The starting design was a 79-residue helical minibinder, modelled against the Arm DNA-binding domain-containing protein of Prevotella dentalis. All structures were computed, and every effect on binding described here is a prediction drawn from them, not a measurement.

Target sequence: MTSMQTQLFISAITCNFNLRRPKVDKPTNVYCVIYQNGKQHYFATGLKVMPEQWNKKKQIAMVSNTLTTLDNRNNNILNDKIKQLKGYYQEYIDYLCNNPDDTDKLYKFIYRDI

Starting design: EEELSEDEQMMFAYALNLVLEYLRRKGRSVDELFSKENPSELREYAKEVLEEVFGIDYESMSVEEFEEAYDEIMELANQ

Predicted complex (target, then binder):
Amino acid sequence: MTSMQTQLFISAITCNFNLRRPKVDKPTNVYCVIYQNGKQHYFATGLKVMPEQWNKKKQIAMVSNTLTTLDNRNNNILNDKIKQLKGYYQEYIDYLCNNPDDTDKLYKFIYRDI
Amino acid sequence: EEELSEDEQMMFAYALNLVLEYLRRKGRSVDELFSKENPSELREYAKEVLEEVFGIDYESMSVEEFEEAYDEIMELANQ
């Protein structure tokens, strides 16, 4: 791949966080979707959020003085996990800049045991 | 490279997370899991672990059934 082709390929990779069941009236699992090579790759955060407490535009859980202490604690834990996974994703993207053909490493970067 | 449906992708994501939590709780290195860089090989290894360790019949479950099992296992693991 040329340097231009490599940059275009890498720039097309995306990372998003979605709710498993966005319309239920109970906590639902949050998962990460990474789009690469025309395919979606799903990663479980292992954490849940009330759909009404999810900011779809920012893709984070809400934290505010209108929520209970427990809800805010759980939502902060989820947001910390989201930040962690975004960091792992960015490390993978940086890795691909120097290793553009090594796309099989995606799962190792996202699911790392640090 | 086998193409997975959305349901199969969700089941794979849950399966990997269960295996990772198992390895972490046993104090074992995740390198046992990621010695396979090919996603298809990783998926097959995860299926084997689920059946042997958790007694989950991965191949016979819908994604909804598996999600319920996943939630139950994660809740018990946190006790």

The binder's first helix lay across the target's strand residues Tyr42, Phe43 and Ala44 and its helical residues Tyr107 and Tyr111. The second and third binder helices also met that target helix, while the fourth presented acidic side chains to the target's Arg20, Arg21 and Lys48. Each change below was made in the binder, on the best design so far.

The variant changing methionine 10 to glutamine was predicted to bind far less strongly than the starting design. Methionine had rested against the target's Arg20, Tyr31 and Tyr42. Glutamine kept these neighbours and hydrogen-bonded to Arg20, but the binder's Gln9 and Asp71 lost hydrogen bonds. A polar amide probably suited this partly aromatic surface less well than a greasy thioether.

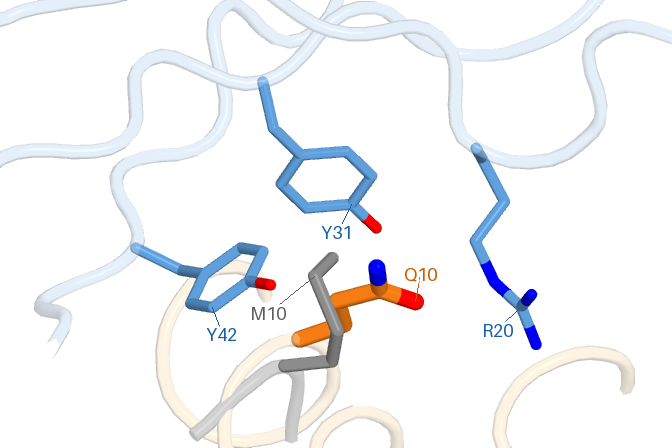
Methionine 10 to glutamine beside the target's Arg20, Tyr31 and Tyr42, with the old side chain gray, the new one orange and target residues blue. These views use one predicted model apiece and draw its polar contacts as dashes; a bond that most other predictions lack is treated as absent in the text.

Changing tyrosine 14 to isoleucine was computed to reduce affinity. The tyrosine had only grazed the target's Arg20, Asn29 and Ala44, whereas isoleucine settled against Tyr31. Contacts elsewhere were both gained and lost, the losses including the hydrogen bond from the binder's Ala13 backbone to the target's Tyr111.

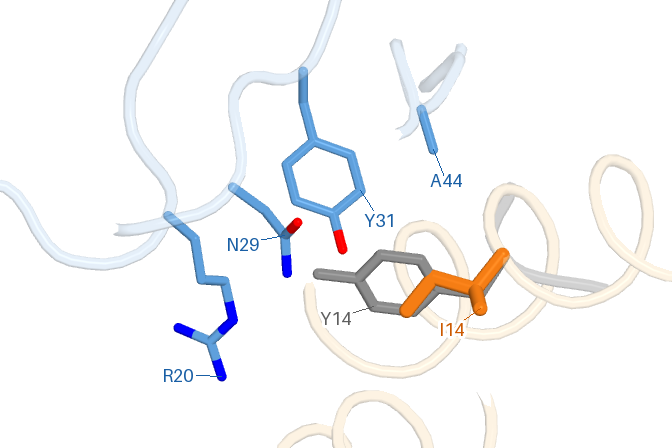
Tyrosine 14 to isoleucine, with the target's Arg20, Asn29, Tyr31 and Ala44.

Changing aspartate 71 to tryptophan looked, in prediction, like a large step backward. Aspartate had hydrogen-bonded to the target's Asn29 and paired with Lys48, and the variant could not be placed reliably on the target. A bulky, uncharged ring was presumably a poor substitute at this polar site.

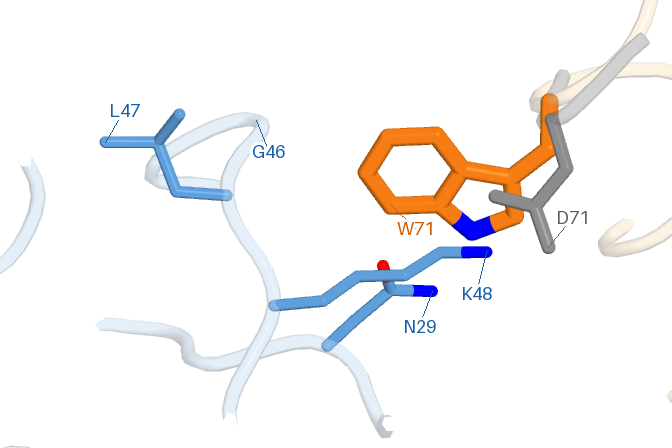
Aspartate 71 to tryptophan, with the target's Asn29, Gly46, Leu47 and Lys48.

Changing leucine 42 to isoleucine amounted to a downgrade in modelled binding. Leucine, in the third helix, had leaned on the target's Tyr107, but isoleucine made no lasting contact. Branching closer to the backbone may have left it unable to reach the ring.

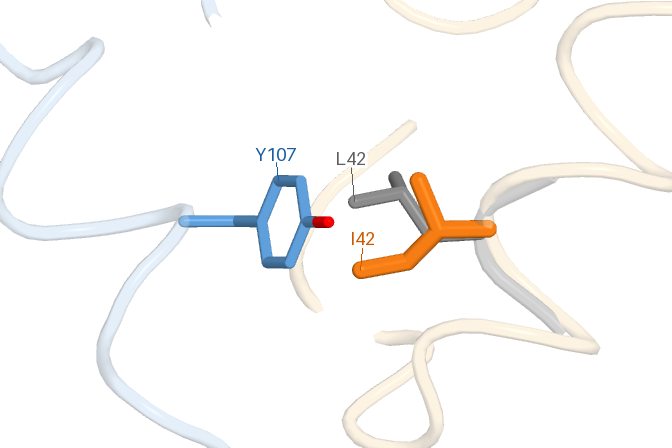
Leucine 42 to isoleucine, with the target's Tyr107.

For predicted binding, changing glutamate 67 to lysine was strongly detrimental. Glutamate had formed salt bridges with the target's Arg20 and Arg21 and a hydrogen bond with Asn29. The variant's binding mode was uncertain, plausibly because a positive charge now faced the arginines.

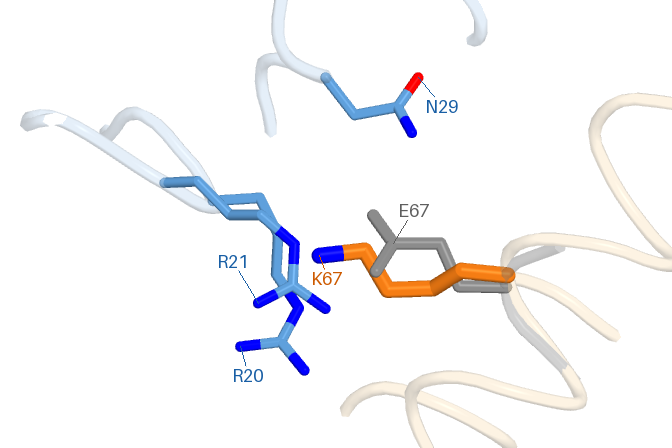
Glutamate 67 to lysine, with the variant laid onto the earlier design's pose beside the target's Arg20, Arg21 and Asn29.

With tyrosine 14 changed to glutamine, the binder was expected to bind less tightly. Glutamine touched and hydrogen-bonded to the target's Tyr31, yet the binder's Ala13 again lost its bond to Tyr111. Both replacements thus gained Tyr31 and fared worse, suggesting that the aromatic ring contributed more than its light contacts implied.

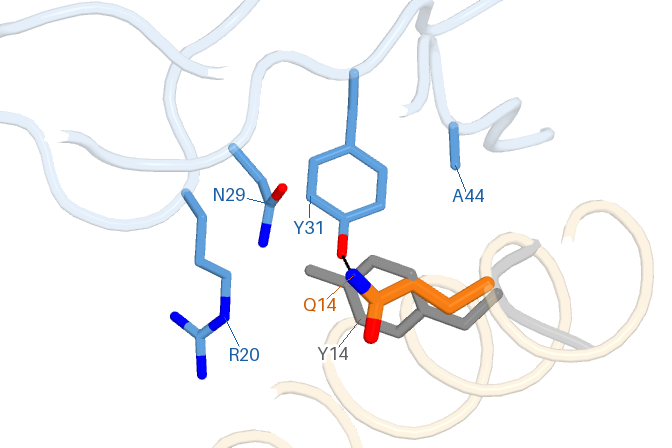
Tyrosine 14 to glutamine, with the target's Arg20, Asn29, Tyr31 and Ala44.

The variant changing methionine 10 to asparagine was predicted to bind far less strongly than the running best, still the starting design. No dependable arrangement replaced methionine's fit against the target's Arg20, Tyr31 and Tyr42. Together with the glutamine result, this suggested a need for a long, nonpolar side chain.

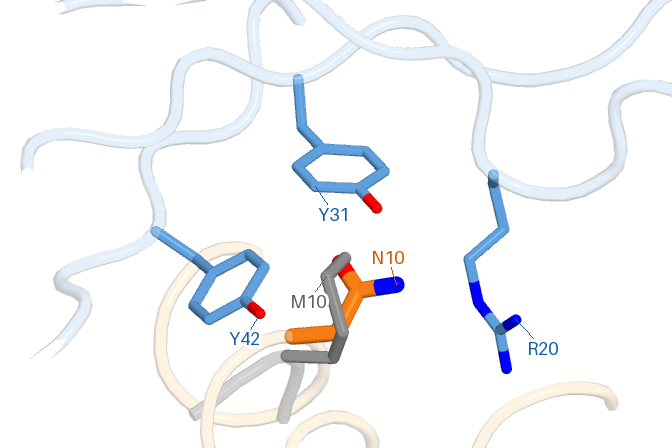
Methionine 10 to asparagine, with the target's Arg20, Tyr31 and Tyr42.

Changing alanine 13 to glutamate was computed to reduce affinity sharply. Alanine's methyl group had sat against the target's Tyr42 and Phe43, and the variant yielded no trustworthy complex. The site probably had little room for a larger side chain, especially a charged one.

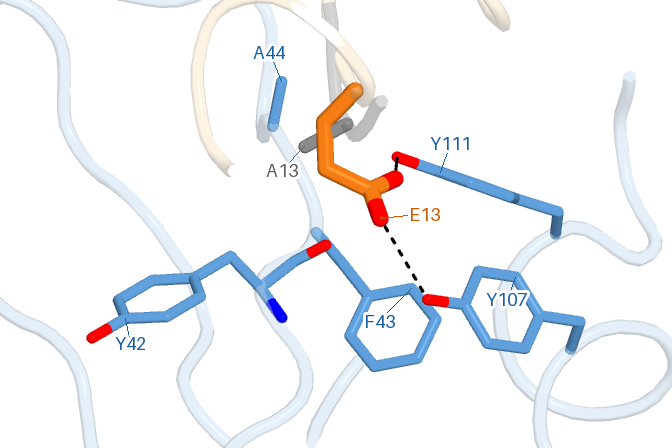
Alanine 13 to glutamate, with the target's Tyr42, Phe43, Ala44, Tyr107 and Tyr111.

Changing glutamine 9 to aspartate looked like a major setback for modelled binding. Glutamine had hydrogen-bonded to the backbone of the target's Gln40 and lain against Tyr42, whereas the variant's position was unresolved. Aspartate is shorter and cannot donate a hydrogen bond, either of which could have mattered.

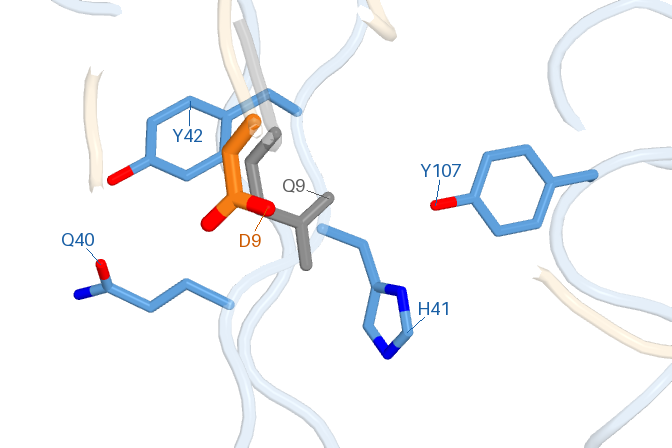
Glutamine 9 to aspartate, with the target's Gln40, His41, Tyr42 and Tyr107.

Changing valine 30 to lysine amounted to an upgrade in predicted binding. Valine, in the second helix, had made no consistent target contact. Lysine lay along the target's Arg112 and hydrogen-bonded to the backbone of Tyr111 and Arg112, its long arm apparently bringing an amino group to the carbonyls at the helix end. The binder's Ala13 lost its bond to Tyr111, so that bond was evidently dispensable. This variant became the running best.

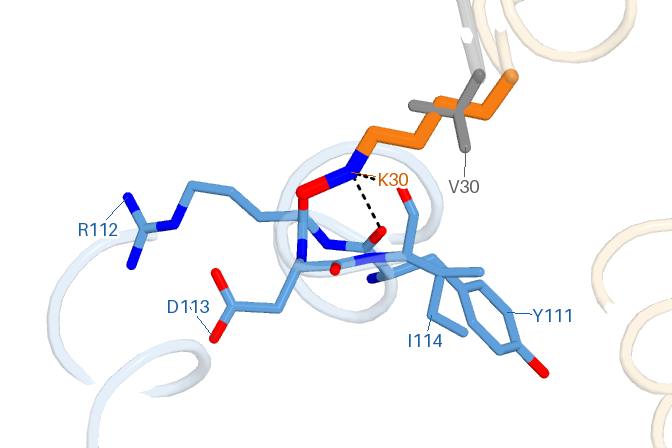
Valine 30 to lysine, with the target's Tyr111, Arg112, Asp113 and Ile114.

For computed binding, changing glutamate 37 to aspartate was detrimental. Both versions of this loop residue formed a salt bridge with the target's Lys105, so the contacts did not explain the difference.

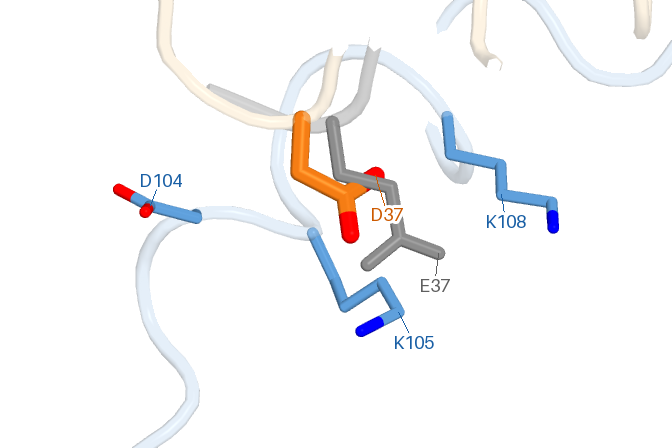
Glutamate 37 to aspartate, with the target's Asp104, Lys105 and Lys108.

With phenylalanine 34 changed to leucine, the binder was expected to bind much more tightly. Phenylalanine had touched the target's Tyr107, Lys108 and Tyr111, while leucine touched only Tyr111, and the binder's Lys30 no longer lay along Arg112. Fewer contacts could not themselves account for the gain, although the smaller side chain may have let the helices seat more comfortably. This variant, which retained Lys30, became the running best.

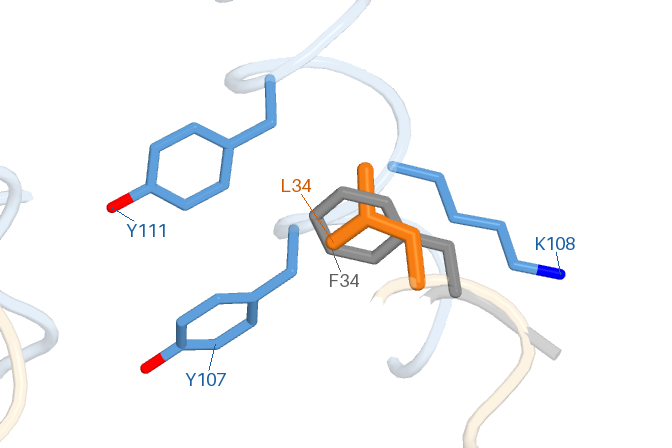
Phenylalanine 34 to leucine, with the target's Tyr107, Lys108 and Tyr111.

The variant changing alanine 13 to methionine was predicted to bind far less strongly than the running best. Methionine added the target's Tyr31 and Ala44 to alanine's contacts. However, the binder's Gln9 lost a hydrogen bond to the Tyr42 backbone, and its Tyr14 left Asn29 and Ala44, all contacts that the running best had by then acquired. As with glutamate, extra bulk probably displaced the first helix.

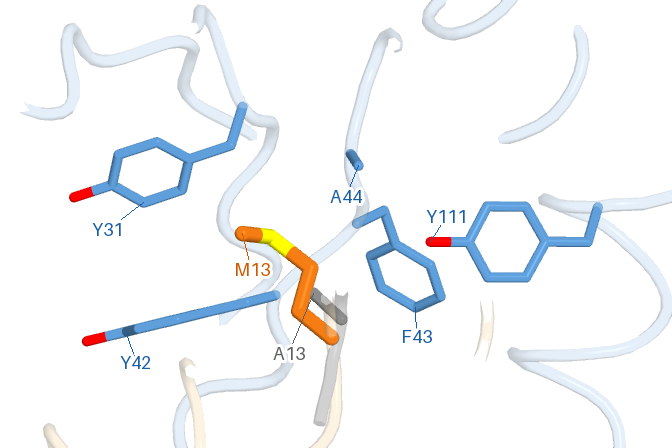
Alanine 13 to methionine, with the target's Tyr31, Tyr42, Phe43, Ala44 and Tyr111.

Changing glutamine 9 to glutamate was computed to reduce affinity greatly. Glutamate still lay against the target's Tyr42 but lost the hydrogen bonds to the backbone of Gln40 and Tyr42. Because it matches glutamine in length, the likely defect, shared with aspartate, was a negative charge in place of an amide that can both donate and accept.

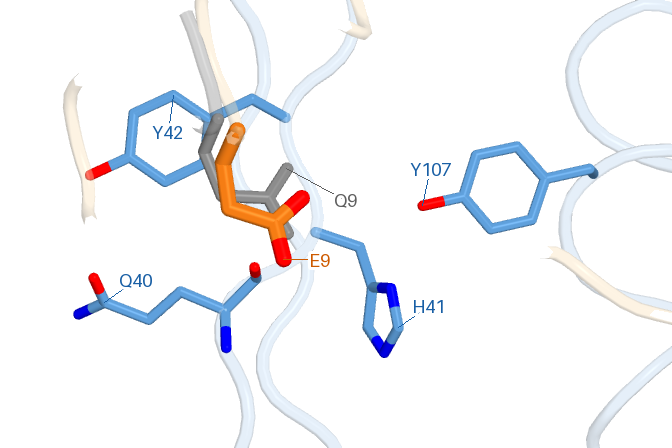
Glutamine 9 to glutamate, with the target's Gln40, His41, Tyr42 and Tyr107.

Changing glutamate 37 to leucine looked like a large step backward in predicted binding. Glutamate by then only brushed the target's Asp104, and leucine held no contact. The binder's Leu34 shifted from the target's Tyr111 to Lys108, and its Gln9 lost the bond to Tyr42. Since aspartate had also fared worse, glutamate may have served the loop's conformation, beyond supplying charge.

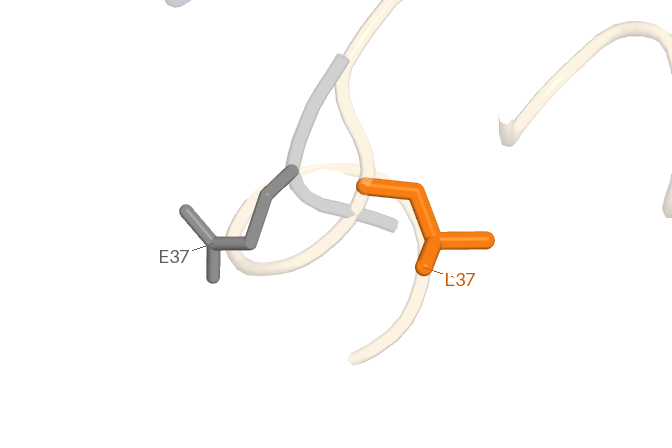
Glutamate 37 to leucine, with no target residue near enough to be drawn.

Changing leucine 42 to methionine amounted to a downgrade in modelled binding. Methionine preserved the contact with the target's Tyr107, but the binder's Gln9 lost its bond to the Tyr42 backbone. Taken with the isoleucine result, this suggested that leucine's shape mattered as well as its hydrophobicity.

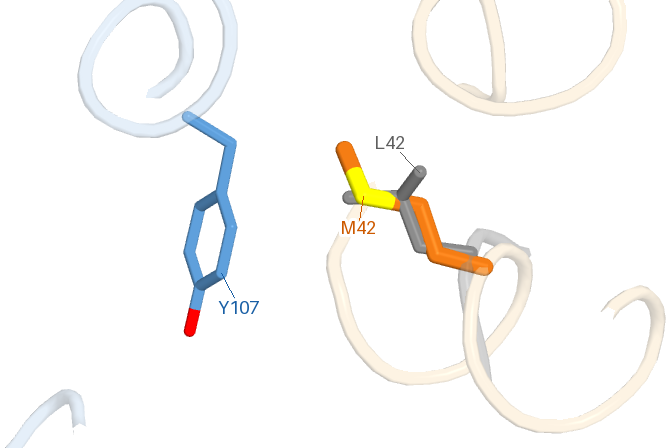
Leucine 42 to methionine, with the target's Tyr107.

The best design overall therefore carried two changes, valine 30 to lysine and phenylalanine 34 to leucine. It was predicted to bind far better than the start, with a confidently modelled interface.

Final design: EEELSEDEQMMFAYALNLVLEYLRRKGRSKDELLSKENPSELREYAKEVLEEVFGIDYESMSVEEFEEAYDEIMELANQ

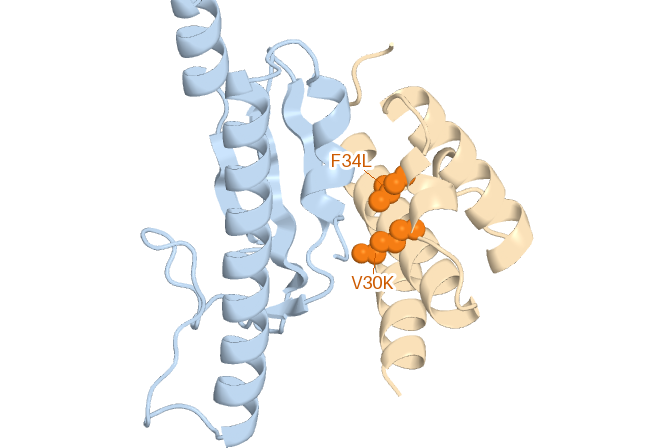
The whole final complex, with the target pale blue, the binder pale orange and the side chains that differ from the start as orange spheres.

Along the target's strands, the predictions favored a close-fitting first helix, with an amide at binder position 9 for the backbone of Gln40 and Tyr42, methionine at 10, a small alanine at 13 and tyrosine at 14. The target's Tyr107 and Tyr111 were covered by nonpolar side chains: the binder's Leu34 and Leu42, alongside Phe12, Leu16, Leu20 and Pro39, which were never varied. At the margins, the predictions favored lysine at 30 to reach the target's backbone, glutamate in the loop at 37, and acidic residues at 67 and 71 facing Arg20, Arg21 and Lys48. They disfavored acids at 9, polar amides at 10, bulk at 13, and loss of the negative charge at 67 or 71. Additional contacts alone were a poor guide to predicted binding, particularly when they came at the expense of existing hydrogen bonds.